# Fitting a minibinder to a DUF2087 domain-containing protein

The surface covered on this DUF2087 domain-containing protein is mostly helical, with a strand and loop alongside. It mixes arginines and acidic residues with a few nonpolar side chains. The binder is a 63-residue miniprotein.

Target sequence: MRYHYTEQEKENVVTNFMENNKVTKVPAKEKKKYILLAEFITRFEQGKIYTEKEINAELLKVYPTGEYVEQRRYLITFSFFKRTSDGSQYWLNLEE

Starting binder: GSKIVFGQDEAEKILDKFFKEQGDSTKEQVNEYFDEFMHYRRDRGIPWTEEDMYEFLKRKLNQ

Structure prediction before any mutation:
Amino acid sequence: MRYHYTEQEKENVVTNFMENNKVTKVPAKEKKKYILLAEFITRFEQGKIYTEKEINAELLKVYPTGEYVEQRRYLITFSFFKRTSDGSQYWLNLEE
Amino acid sequence: GSKIVFGQDEAEKILDKFFKEQGDSTKEQVNEYFDEFMHYRRDRGIPWTEEDMYEFLKRKLNQ
């Protein structure tokens, strides 16, 4: 677990950075980026393998178009997901 | 560098370095070209270096 945060902190981030279930702007602070991605990953099923294209498609539903590669990388850096070394397969990390 | 790149993690670090050096005003286009570069080589098992990616990205941006 990289960051601990409260329900109030989550609500504040959602209020400031999301509208209509979309991220309107990506926060500058790493903890806030973490909180948004923690909410984003609830759309995925544990134990399911996703392709890179499937991850990209989900990111593009929520994040601004120019941000998806950076956010996809943070999924790995923040340990929300694991992937194969060639990047062809992604799955939710069971040990947060 | 001249070093052969084998993994997606290293490839994405190279892309990050490219953005820091070249600016990210065309970030959407560069991200699409990056994915094109990676898919082509991954599908064919072609080894590549950081220089190969830089040359490809710069060429695509200049078309």

All structures and binding effects here are computed, so they are plausible estimates rather than measurements.

The binder's first helix sets acidic side chains against target R73 and R83. Its second helix reaches target E52, V69, E70, R72 and D86. Each design is compared with the current lead, initially the starting binder.

## K27Q/N31W

In helix 2, binder K27 forms a salt bridge with target E70, and N31 rests against target V69. Per the model, K27Q/N31W probably leaves affinity about the same, and the current lead stays. Q27 gives up the bridge, W31 spreads over target V69, E70 and R73, and binder E12 loses its backbone hydrogen bond to R73. Added packing may offset the lost polar contacts.

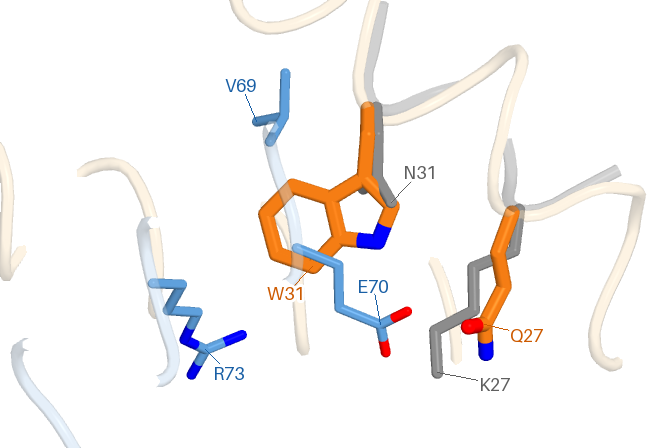
N31W/K27Q near target V69, E70 and R73, with the old binder laid onto the new pose, old side chains gray, new ones orange and target residues blue. Only one of the repeated predictions is pictured each time, with dashes for its possible hydrogen bonds; the text counts only contacts that most of the models share.

## Q8N/D35V

Binder Q8, in helix 1, lies against target R83 and shares a backbone hydrogen bond with S85. Binder D35, in helix 2, pairs with target R72 close to the like-charged E52. The variant's predicted binding underperforms the current lead. No reliable bound arrangement emerges, but valine cannot pair with R72, and the shorter asparagine may reach R83 less well.

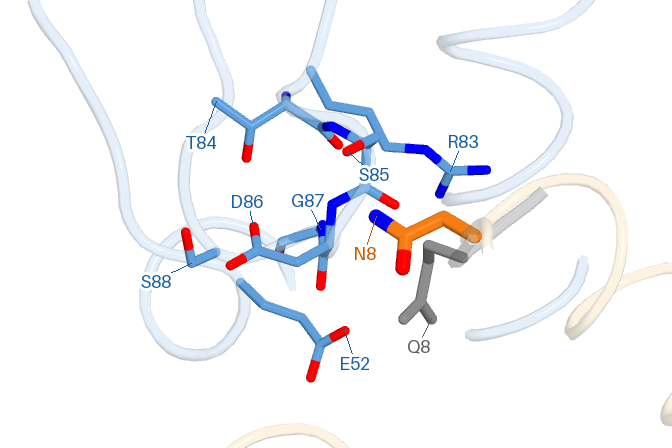
Q8N laid onto the earlier pose, near target R83 and S85.

## K13Q/R42G

Binder K13, in helix 1, has no lasting target contact. Binder R42, in helix 2, bridges to target E52 and lies against D86, hydrogen-bonding to its backbone. All told, the variant is expected to bind more weakly. Its placement is uncertain. Glycine removes the side chain and tends to loosen helices, a plausible cause, although K13Q may contribute.

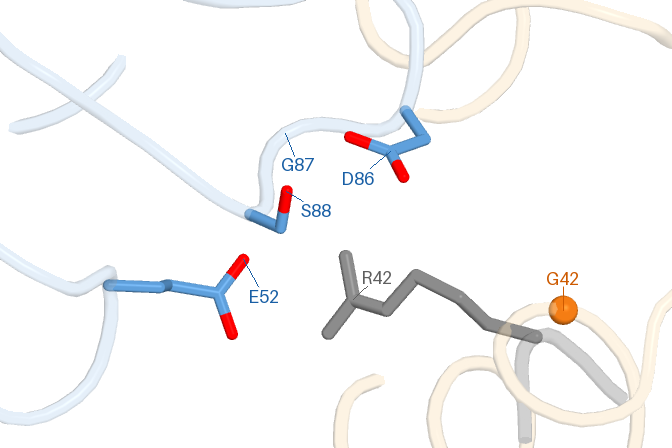
R42G laid onto the earlier pose, near target E52 and D86.

## N31F/D35R

Binder N31 touches target V69, while D35, a helical turn away, pairs with target R72. According to the model, N31F/D35R probably lowers affinity. The complex is too uncertain to inspect, but reversing the charge beside R72 could turn attraction into repulsion.

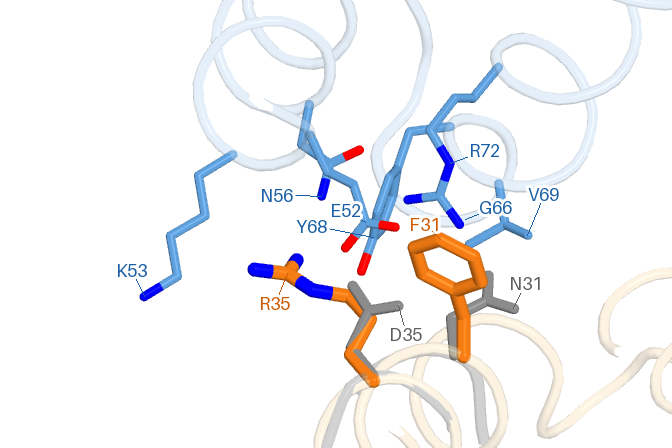
N31F/D35R laid onto the earlier pose, near target E52, V69 and R72.

## E32V/R42K

Binder E32, in helix 2, grazes target Y68, and R42 engages target E52 and D86. The variant's modelled binding parallels the current lead, which is retained. V32 finds no steady partner, while K42 keeps only the hydrogen bond to the D86 backbone. A long, positive side chain may suffice here, even without the E52 bridge.

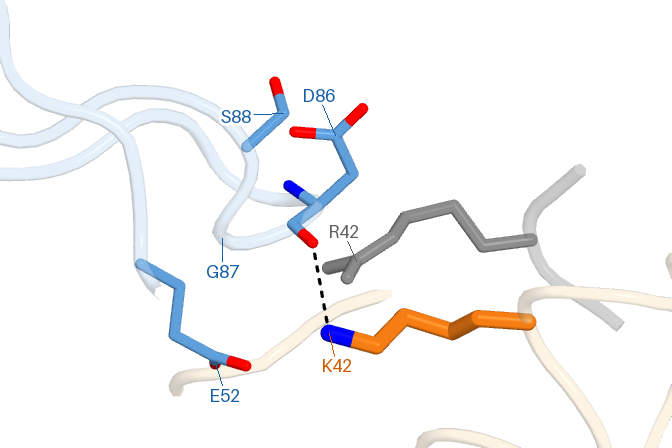
R42K beside target E52 and D86.

## L15F/R42H

Binder L15, in helix 1, makes no persistent target contact, whereas R42 spans target E52 and D86. On balance, the variant is predicted to bind less tightly. It has no dependable pose. Histidine, shorter and mostly neutral, may replace arginine less well than lysine does, though the bulk of F15 could also matter.

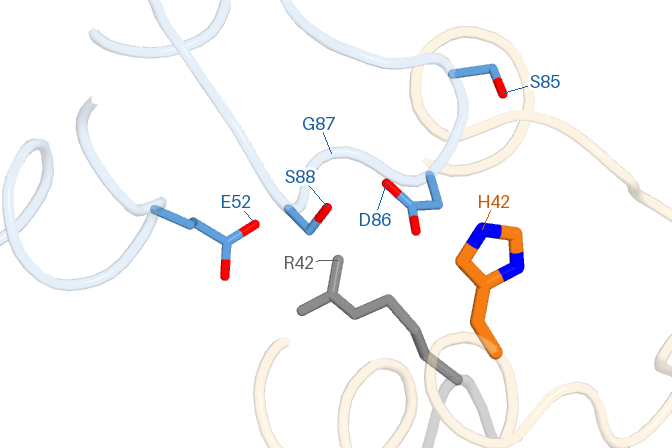
R42H laid onto the earlier pose, near target E52 and D86.

## G7S/H39T

Binder G7, in the loop before helix 1, brushes target S85, and H39, in helix 2, hydrogen-bonds to target E52. Per the model, G7S/H39T probably boosts affinity, and this design becomes the current lead. S7 still only brushes S85, T39 has no steady target contact, and binder R42 stops packing against target D86. These contacts do not explain the gain.

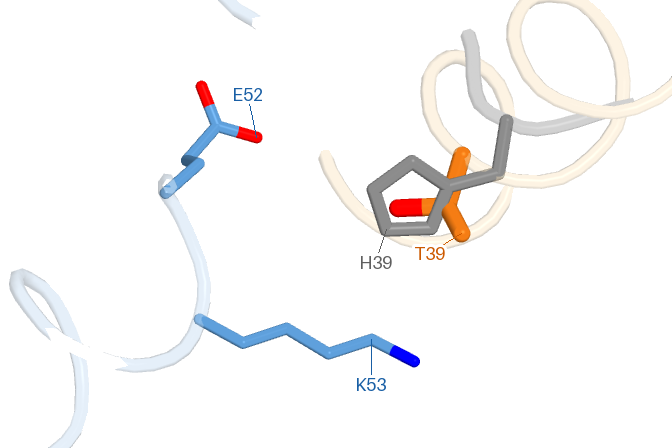
H39T beside target E52 and K53.

## E32Y/D35F

In the current lead, binder E32 has no stable target partner. Binder D35 pairs with target R72, hydrogen-bonds to Y68 and rests on V69. The variant's computed binding falls far below the current lead. No trustworthy pose results. Phenylalanine cannot make aspartate's polar contacts, and the new rings may crowd each other or the target.

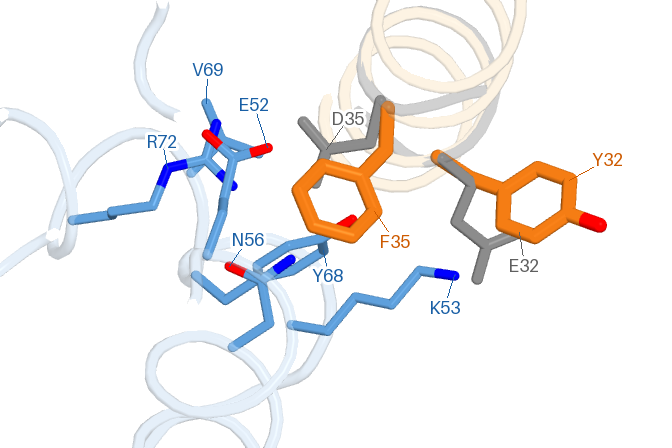
E32Y/D35F laid onto the earlier pose, near target Y68, V69 and R72.

## E12Y/D35E

Binder E12, in helix 1, lies along target R73 and bridges to R83, while D35 meets target Y68, V69 and R72. All told, the variant is expected to bind far more weakly. Its contacts cannot be assigned. Tyrosine removes the charge facing R83, whereas E35 remains acidic, so E12Y is the likelier cause, though it is not tested alone.

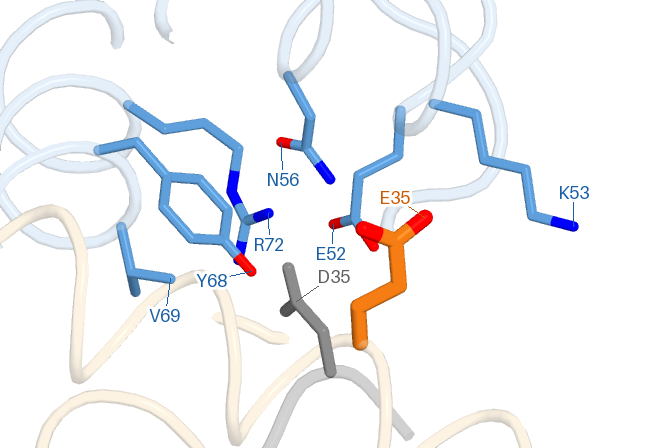
D35E laid onto the earlier pose, near target Y68, V69 and R72.

## E12D/D35T

The same binder acids change again: E12, the partner of target R83, and D35, the partner of target R72. The model suggests that E12D/D35T sharply lowers affinity. The binding geometry is unresolved. Aspartate may be too short at position 12, and threonine offers R72 no countercharge.

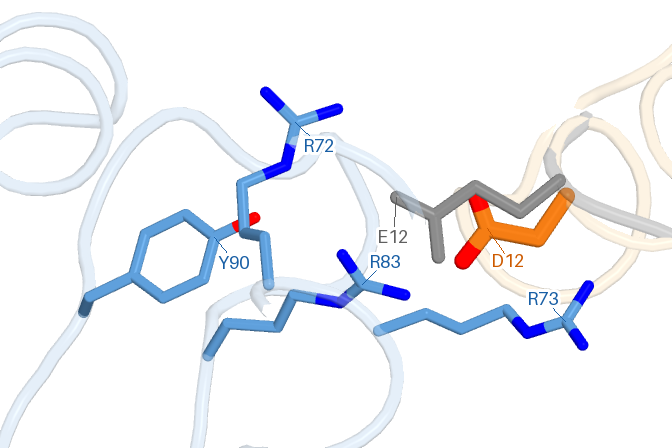
E12D laid onto the earlier pose, near target R73 and R83.

## D16E/E28H

Binder D16, in helix 1, bridges to target R73, and E28, in helix 2, sits against target G66. Predicted binding roughly matches the current lead, so neither mutation is kept. E16 preserves the bridge, and H28 shifts to target T65. The flexible R73 apparently accommodates either acid.

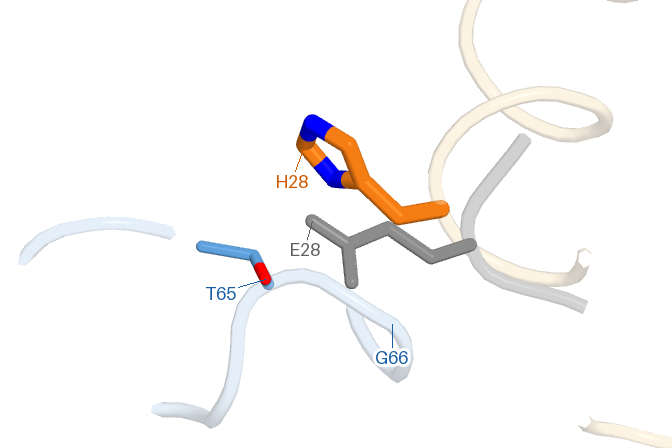
E28H beside target T65 and G66.

## Q8Y/E28K

Binder Q8 touches target R83 and G87 and bonds to S85 backbone to backbone, while E28 rests on target G66. Overall, the variant is predicted to bind about as well as the current lead, which stays. Y8 retains those contacts, adds packing on target D86 and hydrogen-bonds to E52. K28 bridges to target E67, and binder L15 meets target R73. Why the added contacts bring no clear gain is not evident.

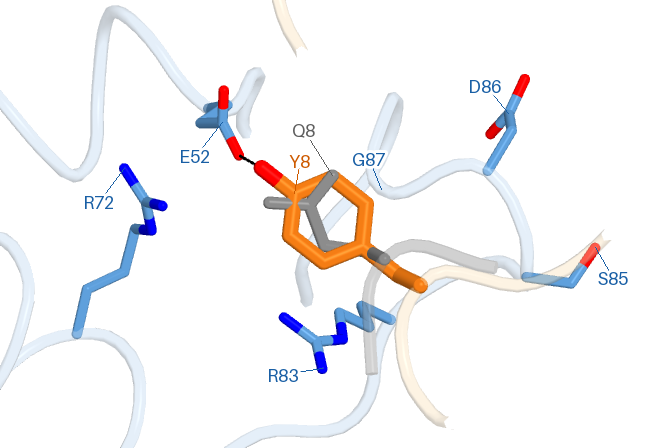
Q8Y among target E52, R83, S85, D86 and G87.

## N31M/D35I

Binder N31 and D35 both touch target V69, and D35 also engages target Y68 and R72. Per the model, N31M/D35I probably lowers affinity greatly. The binder cannot be placed with confidence. Like the earlier designs lacking an acid at position 35, this one suggests that nonpolar bulk cannot replace pairing with R72.

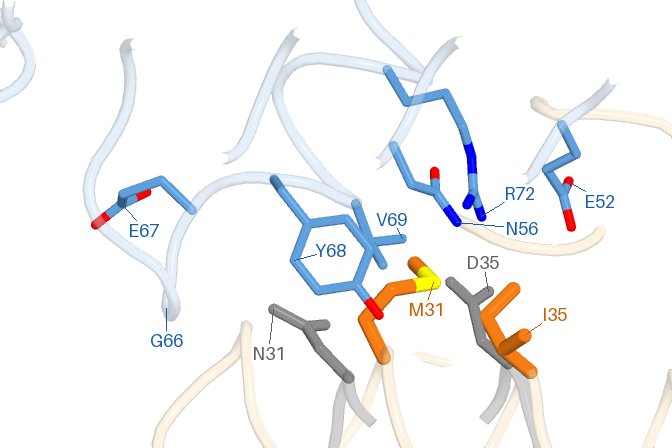
N31M/D35I laid onto the earlier pose, near target Y68, V69 and R72.

## E28K/E32L

Binder E28 lies against target G66, while E32 has no lasting target contact. The variant's predicted binding outperforms the current lead, and both mutations are carried forward. K28 packs against target G66 and E67 and bridges to E67, while L32 covers G66 and Y68. Binder S7, L15 and N31 gain packing on target S85, R73 and E70 respectively, although R42 loses its hydrogen bond to target D86. Since E28K brings no clear gain alongside Q8Y, the benefit may depend on leucine's nonpolar fit, alone or with the new charge pair.

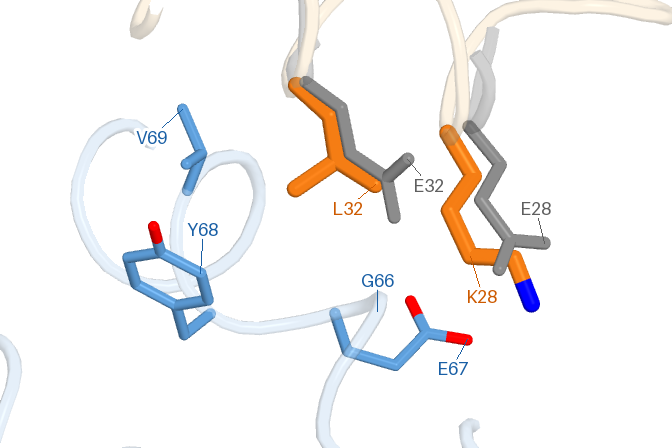
E28K/E32L near target G66, E67 and Y68, with the old binder laid onto the new pose.

## L32G/R42I

Binder L32 covers target G66 and Y68, and R42 pairs with target E52. All told, the variant is expected to bind much more weakly. No convincing complex emerges. Glycine presumably forfeits the packing and softens helix 2, while isoleucine removes the positive charge near E52.

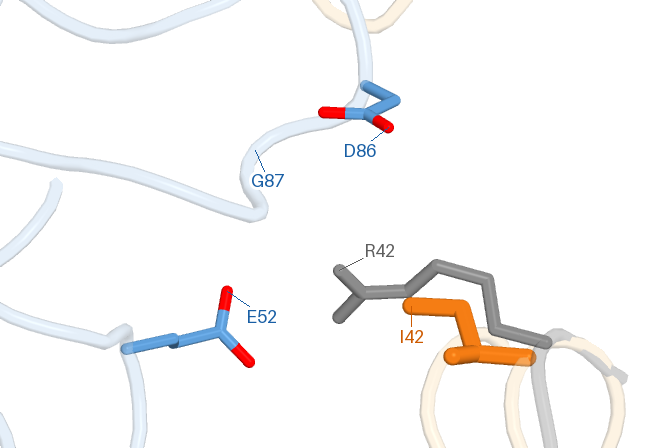
R42I laid onto the earlier pose, near target E52 and D86.

## F19I/D35E

Binder F19, in helix 1, only skims target R73. Binder D35 touches target V69 and pairs with R72, close to E52. Per the model, F19I/D35E probably boosts affinity greatly, making this design the current lead. I19 and E35 keep their predecessors' contacts, and binder K27 gains packing on target E70, which hardly explains so large a change. Glutamate may reach R72 more comfortably, or isoleucine may adjust how the helices sit. D35E also occurs in the much weaker prediction for E12Y/D35E, so it does not ensure a gain.

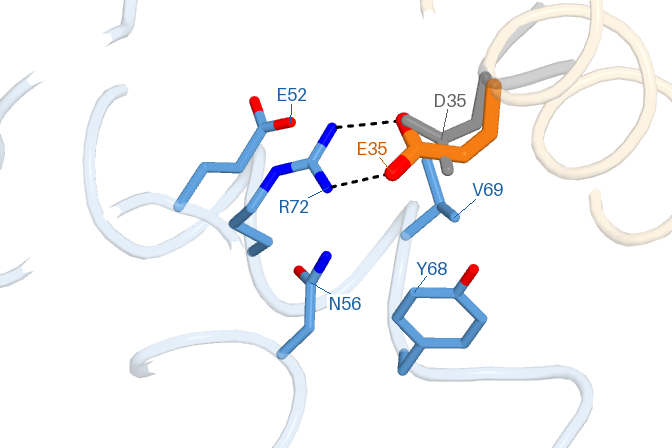
D35E beside target E52, V69 and R72.

## What the target asks of a binder

The best design overall carries G7S/F19I/E28K/E32L/D35E/H39T and is predicted to bind far more strongly than the start, with a confidently modelled interface.

Final binder: GSKIVFSQDEAEKILDKFIKEQGDSTKKQVNLYFEEFMTYRRDRGIPWTEEDMYEFLKRKLNQ

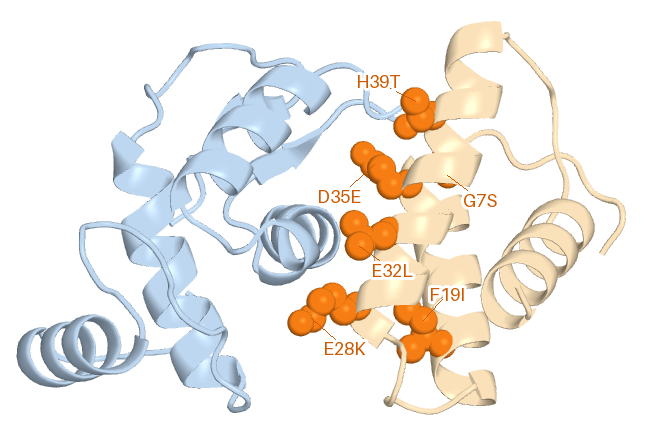
The final complex, with the target pale blue, the binder pale orange and side chains that differ from the start as orange spheres.

On binder helix 1, the predictions favor an acidic face: D9 toward target R83, glutamate at 12 between R73 and R83, and either acid at 16 toward R73. Binder L15 adds packing on R73, and position 8 holds target S85 through its backbone, as either glutamine or tyrosine.

On helix 2, they favor an acid at 35 for target R72, glutamate in the best design, and arginine or lysine at 42 near target E52 and D86. The best design also sets K27 and K28 against target E70 and E67, N31 against V69, E70 and R73, and L32 over G66 and Y68.

The predictions disfavor designs that lose the acid at 35, the positive charge at 42 or the glutamate at 12, although each inference rests on paired mutations. Aromatic rings at 8 or 31 can add contacts without a clear predicted gain, so matching the target's charges appears to matter more than covering extra surface.